Target, an ABM domain-containing protein from Actinomycetes: MAFGFVAFHYPAPEHVEEFVGQCHQVAEAARSQPGFLSVGVWVTPDGEAVVTTGAYESEETFRAAAEVARELGATPEGLSDLEVRPRQVHFLRSR

Starting design, a 63-residue minibinder: SPEVLKAIAAAGKLMFEFLKGGKVPPEILAEGKKLRDFFKKQPGYMAKKFVEALERHLKAAAQ

This is the structural model for those sequences.
Amino acid sequence: MAFGFVAFHYPAPEHVEEFVGQCHQVAEAARSQPGFLSVGVWVTPDGEAVVTTGAYESEETFRAAAEVARELGATPEGLSDLEVRPRQVHFLRSR
Amino acid sequence: SPEVLKAIAAAGKLMFEFLKGGKVPPEILAEGKKLRDFFKKQPGYMAKKFVEALERHLKAAAQ
């Protein structure tokens, strides 16, 4: 059963592009992780949210990859101080 | 930049090796030092975080 997440980030409007760049750097590190399936970086049409998605072959491979991301200073919980509102993270299981 | 993307992917693989436990092989330590020095020359928040993470694990492995 694949395991994934969707995270909504709210960077200050003037920092959206910088934050998107940070997300792509984290995504690039994620591609090299065991069990990696997919990653996405999106911006809502109104520009208010940067949305990141990820999927891994299992919850175990997700947790290992999340630990790597955390050690590199890049987790769904806190990529940088560019965010001005609390983020929202939802964990997902495939059906 | 293609060079930066390759270095980021390498950092991800290297961090996995640091975190899986056990003794870290000398070639992994050497690559860690090389990546640390590379990211010290790069601008931006993530490069700084990569340096901090790499230095932390390189120091731990030397003890």
């Amino acid at each position: 059963m694949a395991f994934g997440f969707v995270a909504f980030h709210y960077p200050a409007p003037e920092h959206v592009e910088e934050f998107v760049g940070q997300c792509h750097q984290v995504a690039e590190a994620a591609r090299s992780q065991p069990g990696f399936l997919s990653v996405g970086v999106w911006v809502t049409p109104d520009g208010e949210a940067v949305v990141t998605t990820g999927a891994y072959e299992s919850e175990e491979t997700f947790r290992a990859a999340a630990e790597v991301a955390r050690e590199l200073g890049a987790t769904p919980e806190g990529l940088s101080d560019l965010e001005v509102r609390p983020r929202q993270v939802h964990f997902l299981r495939s059906r | 930049s293609p060079e930066v993307l390759k270095a980021i992917a390498a950092a991800g693989k290297l961090m996995f090796e640091f975190l899986k436990g056990g003794k870290v092989p000398p070639e992994i330590l050497a690559e860690g030092k090389k990546l640390r020095d590379f990211f010290k020359k790069q601008p931006g928040y993530m490069a700084k975080k990569f340096v901090e993470a790499l230095e932390r694990h390189l120091k731990a492995a030397a003890q």

The site spans two helical stretches of the target, Gln22 to Ser32 and Ala64 to Leu72, plus the loop after each. Binder helix 1 lies across both stretches, while helix 3 meets the target around Gln22 to Val26 and Glu71 to Gly73. All structures here are computed, and every statement about binding is a prediction from a modelled interface, not a measurement. Each variant is compared with the baseline, the best design so far.

## Variant 1: positions 5 and 19

Changing leucine 5 to glycine and leucine 19 to phenylalanine has a strongly negative predicted effect. In the baseline, Leu5 rests against target Glu28, and Leu19 against target Glu67, Val68 and Glu71. The variant cannot be placed reliably. Glycine may loosen the helix and phenylalanine may crowd its neighbours, but their effects cannot be separated.

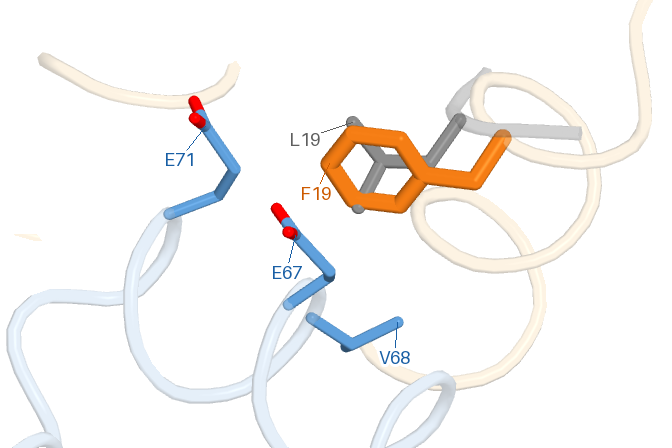
Leucine 19 to phenylalanine beside target Glu67, Val68 and Glu71, with the old side chain gray, the new one orange and target residues blue. The close-ups each come from a single predicted structure, whose polar contacts are dashed; the description keeps to bonds found in a majority of the models.

## Variant 2: positions 12 and 53

With glycine 12 to isoleucine and alanine 53 to arginine, predicted affinity is much lower. Gly12 normally makes a backbone hydrogen bond to target Gln33, and Ala53 touches target Leu72. No dependable binding mode emerges, plausibly because one or both of these close approaches leave little room for a large side chain.

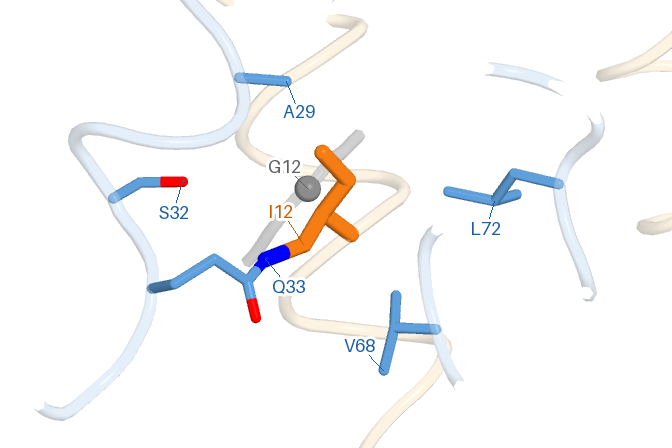
Glycine 12 to isoleucine among target Ala29, Ser32, Gln33, Val68 and Leu72.

## Variant 3: positions 46 and 56

Methionine 46 to leucine plus arginine 56 to asparagine is heavily disfavored by the calculation. Baseline Met46 lies against target Gln22, Gln25 and Val26, while Arg56 forms a salt bridge with target Glu71 and hydrogen-bonds to its backbone. The new placement is uncertain. Asparagine lacks arginine's charge and reach, and branched leucine may fit less well than methionine.

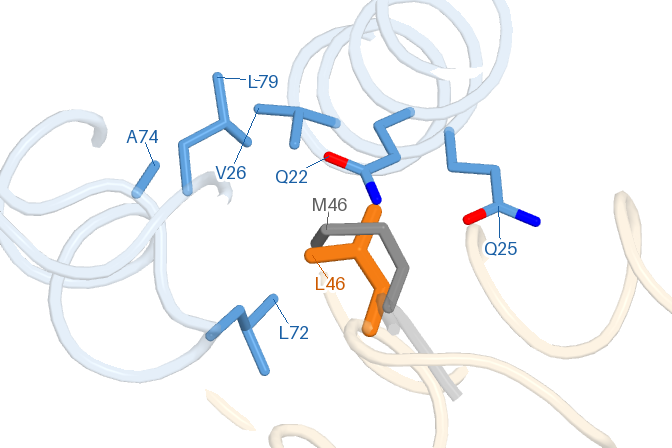
Methionine 46 to leucine near target Gln22, Gln25, Val26 and Leu72.

## Variant 4: positions 8 and 9

A variant changing isoleucine 8 to phenylalanine and alanine 9 to leucine is predicted to bind far more tightly. Leu9 keeps the backbone hydrogen bond to target Ser32 and adds packing against target Glu28, Arg31 and Ser32. Phe8 contacts only target Gln25, whereas Ile8 also reached Glu28 and Ala29.

Leucine probably helps by covering the carbon-rich stems of charged side chains, although neither replacement is tested alone. Both enter the baseline.

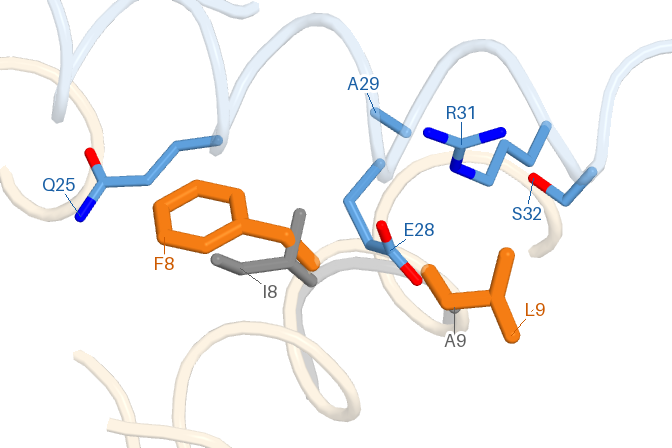
Isoleucine 8 to phenylalanine and alanine 9 to leucine along target Gln25, Glu28, Arg31 and Ser32.

## Variant 5: positions 8 and 50

After phenylalanine 8 to asparagine and phenylalanine 50 to tyrosine, the modelled interface deteriorates. Asn8 touches target Glu28 as well as Gln25, and Tyr50 stays on target Leu72 while adding a hydrogen bond to the Gln25 backbone. However, binder Leu5, Leu9 and Tyr45 each lose some packing, which may outweigh these gains.

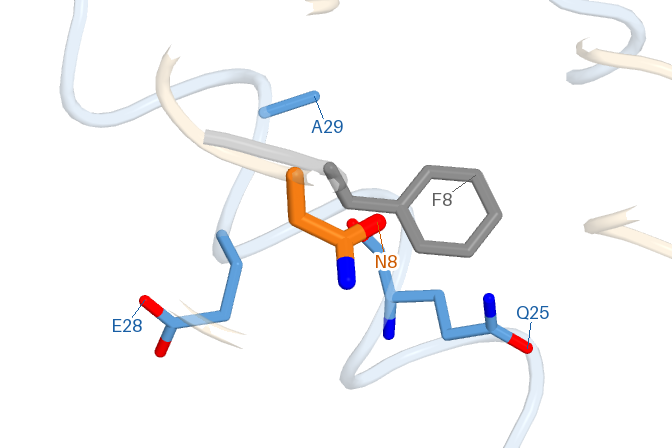
Phenylalanine 8 to asparagine beside target Gln25, Glu28 and Ala29.

## Variant 6: positions 13 and 40

Lysine 13 to glutamate and lysine 40 to arginine leave predicted affinity essentially unchanged. Position 13 hydrogen-bonds to target Ser32 through the backbone in both designs, which may explain why reversing its charge is tolerated. Position 40, on helix 2, has no consistent target contact either way. Neither replacement is kept.

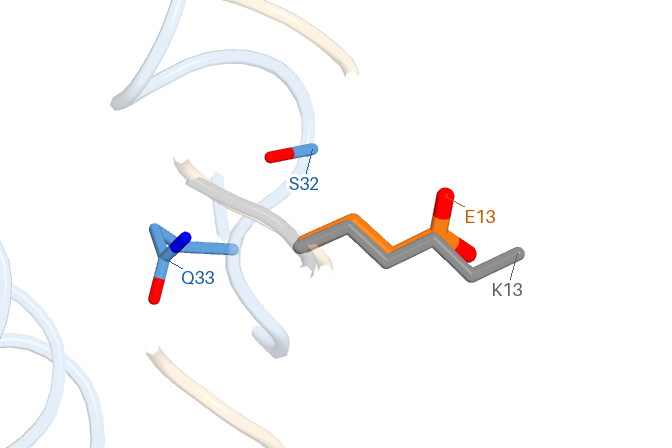
Lysine 13 to glutamate next to target Ser32 and Gln33.

## Variant 7: positions 16 and 45

For phenylalanine 16 to tryptophan with tyrosine 45 to serine, the predicted effect is negative. Either ring at position 16 rests on target Pro34. Tyr45 lies against target Gln22 and Gly73 and hydrogen-bonds to the Gly73 backbone, whereas Ser45 offers only a hydrogen bond to Gln22. Losing that loop contact is a plausible cost, though tryptophan may contribute.

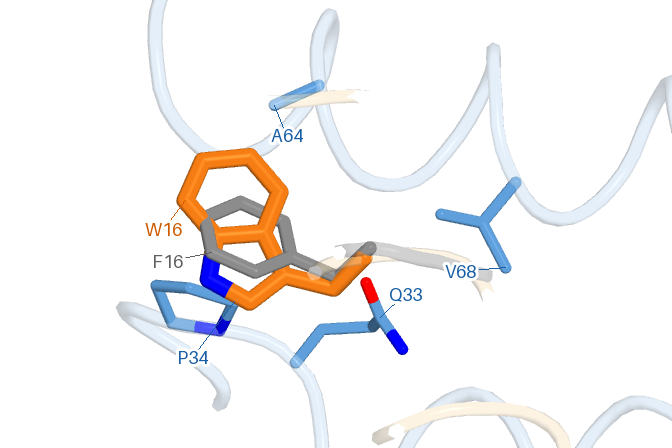
Phenylalanine 16 to tryptophan near target Gln33, Pro34, Ala64 and Val68.

## Variant 8: positions 9 and 19

Changing leucine 9 to serine and leucine 19 to arginine lowers predicted affinity sharply. Ser9 retains the backbone hydrogen bond to target Ser32 but none of leucine's packing. Arg19 gains salt bridges to target Glu67 and Glu71 and loses Val68. The new charge pairs apparently cannot make up for the nonpolar contact surrendered.

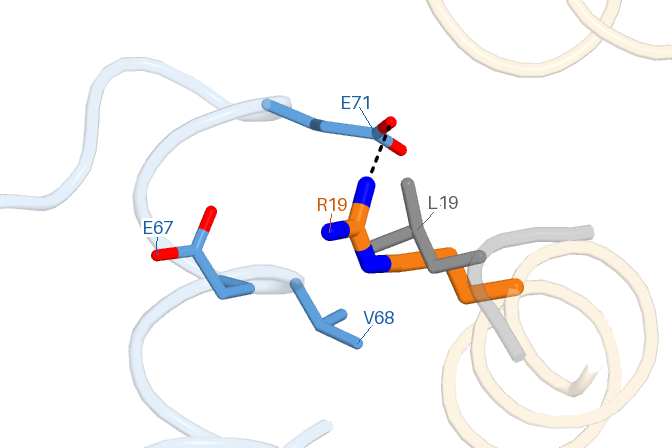
Leucine 19 to arginine facing target Glu67, Val68 and Glu71.

## Variant 9: positions 16 and 50

Phenylalanine 16 to histidine together with phenylalanine 50 to asparagine is strongly disfavored by the calculation. The baseline rings contact target Pro34 and Leu72, respectively, and the variant has no trustworthy placement. Weaker nonpolar cover over the proline is one possible cause, and asparagine's poor fit in helices is another.

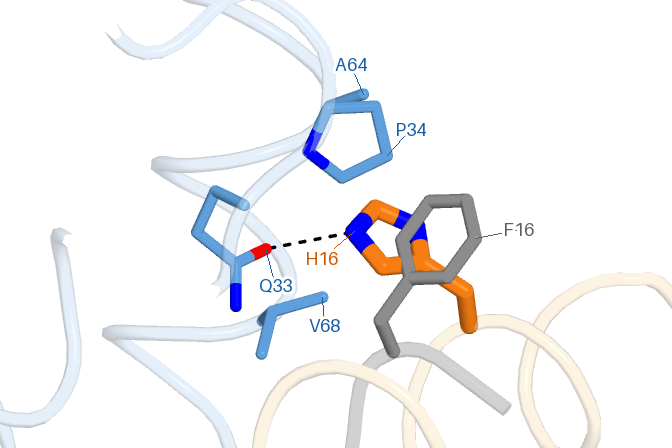
Phenylalanine 16 to histidine near target Gln33, Pro34, Ala64 and Val68.

## Variant 10: positions 15 and 45

With methionine 15 to tyrosine and tyrosine 45 to glutamate, the binder is predicted to bind much more weakly. Met15 normally meets target Val68 and Glu71, and Tyr45 spans target Gln22 and Gly73. The new complex is too uncertain to read. A rigid ring may not fit methionine's space, and glutamate is unlikely to reproduce tyrosine's packing.

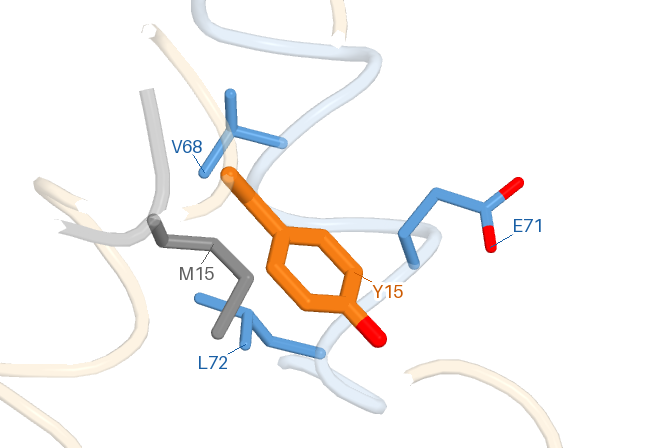
Methionine 15 to tyrosine beside target Val68, Glu71 and Leu72.

## Variant 11: positions 19 and 46

Leucine 19 to arginine and methionine 46 to arginine have a large negative predicted effect. Baseline Leu19 covers target Val68, and Met46 reaches target Val26 and Leu72 as well as the nearby glutamines. No reliable complex results, perhaps because burying charge against these nonpolar residues is costly.

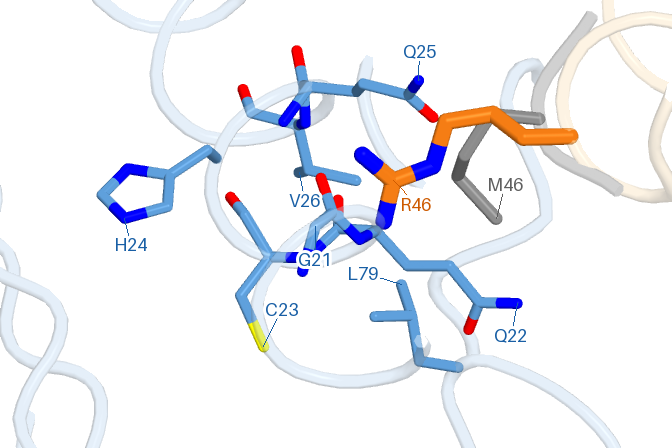
Methionine 46 to arginine, laid onto the earlier design's pose, near target Gln22, Gln25 and Val26.

## Variant 12: position 50

Phenylalanine 50 to serine, on its own, gives higher predicted affinity. Phe50 lies against target Leu72, which Ser50 only grazes, and binder Leu9 loses contact with target Glu28, so the contacts do not explain the gain. The ring is evidently dispensable in the model, suggesting that its loss alone does not account for variant 9. Ser50 joins the baseline.

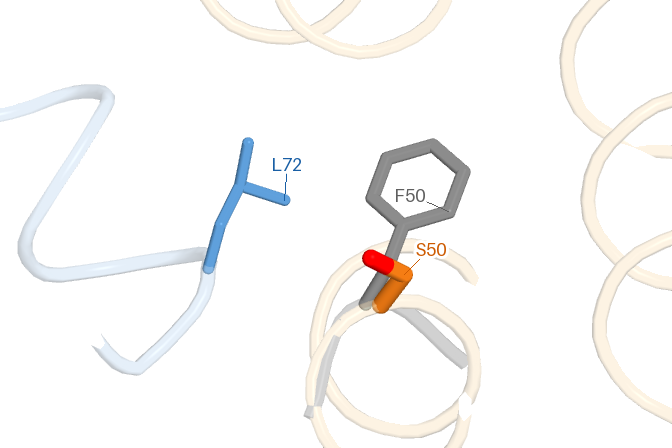
Phenylalanine 50 to serine beside target Leu72.

## Variant 13: position 46

On changing methionine 46 to valine, the modelled interface deteriorates severely. Met46 contacts target Gln22, Gln25, Val26 and Leu72, linking both helical stretches, and with valine no convincing placement remains. This single replacement isolates the position's importance. Short, branched valine probably cannot reach as far, and it is less suited to a helix.

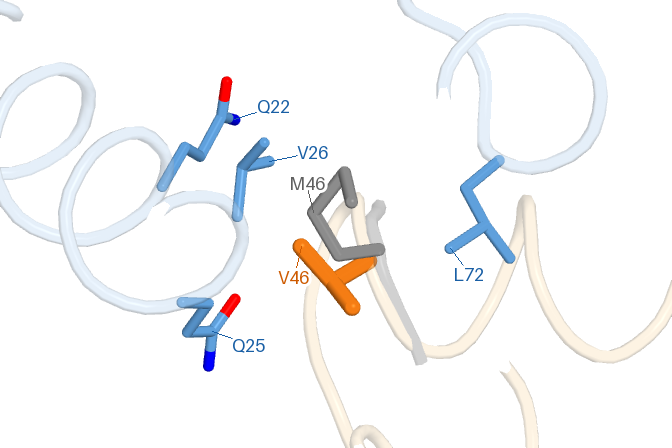
Methionine 46 to valine among target Gln22, Gln25, Val26 and Leu72.

## Variant 14: position 19

Leucine 19 to isoleucine is about neutral in the calculation. Both side chains lie against target Glu67, Val68 and Glu71, so this patch seems to accept different branching when size and nonpolar character are preserved. The baseline keeps Leu19.

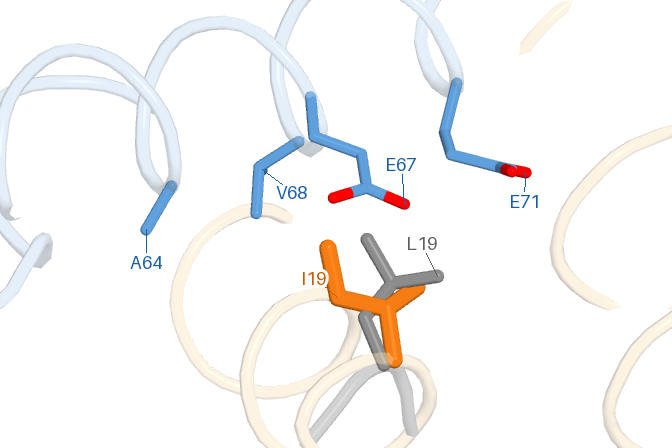
Leucine 19 to isoleucine near target Ala64, Glu67, Val68 and Glu71.

## Variant 15: positions 9 and 49

With leucine 9 to glutamate and lysine 49 to glycine, predicted affinity is far lower. Glu9 keeps the backbone hydrogen bond but loses packing on target Arg31 and Ser32, and sits against the like-charged target Glu28. Gly49 gives up lysine's contact with target Gly73 and only brushes Glu71 and Leu72. Repulsion, lost packing and a more flexible helix could all contribute.

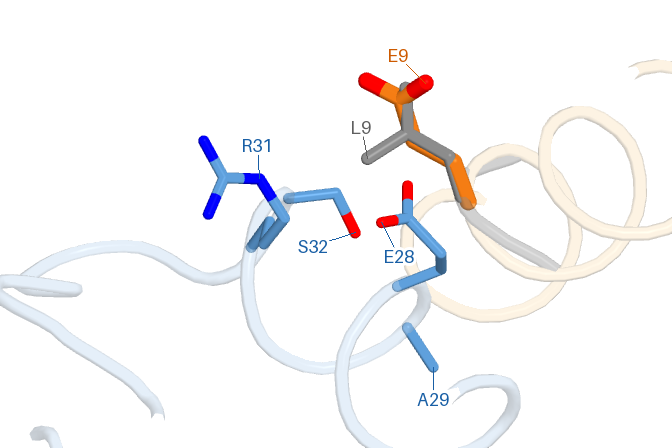
Leucine 9 to glutamate facing target Glu28, Ala29, Arg31 and Ser32.

## Variant 16: positions 54 and 61

Leucine 54 to phenylalanine with alanine 61 to glutamine is favored by the calculation. Neither original residue has a persistent target contact. Phe54 just reaches target Leu72, Gln61 stays off the interface, and binder Tyr45 picks up packing against target Gln22. The benefit may be indirect and cannot be assigned to either replacement. Both are kept.

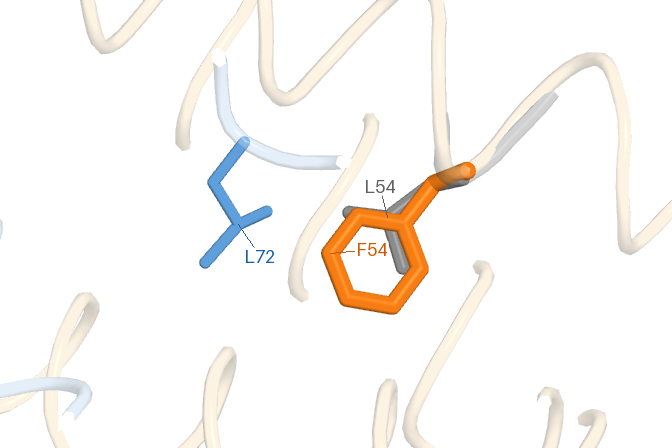
Leucine 54 to phenylalanine near target Leu72.

## What the predictions favor

Variant 16 is the best design overall. It carries Phe8, Leu9, Ser50, Phe54 and Gln61, and is predicted to bind far more tightly than the start.

Final sequence: SPEVLKAFLAAGKLMFEFLKGGKVPPEILAEGKKLRDFFKKQPGYMAKKSVEAFERHLKAQAQ

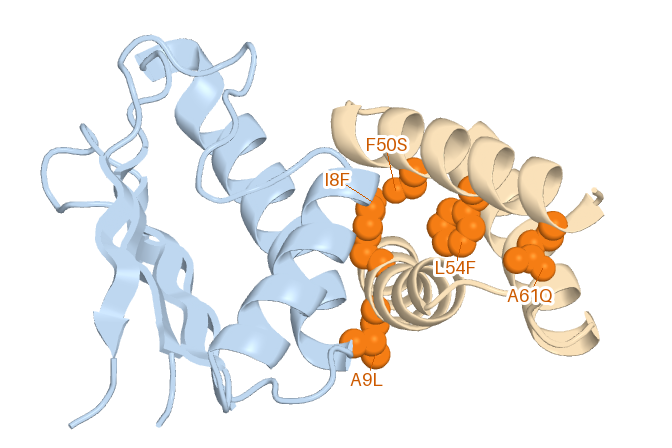
The final complex, with the target pale blue, the binder pale orange and side chains that differ from the start as orange spheres.

On binder helix 1, the predictions favor nonpolar cover of a fairly polar surface: Phe8 and Leu9 along target Gln25 to Ser32, Phe16 on target Pro34, and Met15 with leucine or isoleucine at 19 around target Val68. Gly12 appears to allow a close approach.

On helix 3, Met46 has the clearest support, as a long, flexible side chain bridging both target stretches. Tyr45 and Lys49 meet target Gly73, while Arg56 and His57 make polar contacts with target Glu71. Serine is preferred to phenylalanine at position 50.

The calculation argues directly against valine at binder position 46. Paired replacements also suggest avoiding bulk at 12 or 53, serine or glutamate at 9 or 45, arginine at 19 or 46, and new glycines in the contact helices. Added hydrogen bonds and salt bridges are not favored here when packing is lost along the way.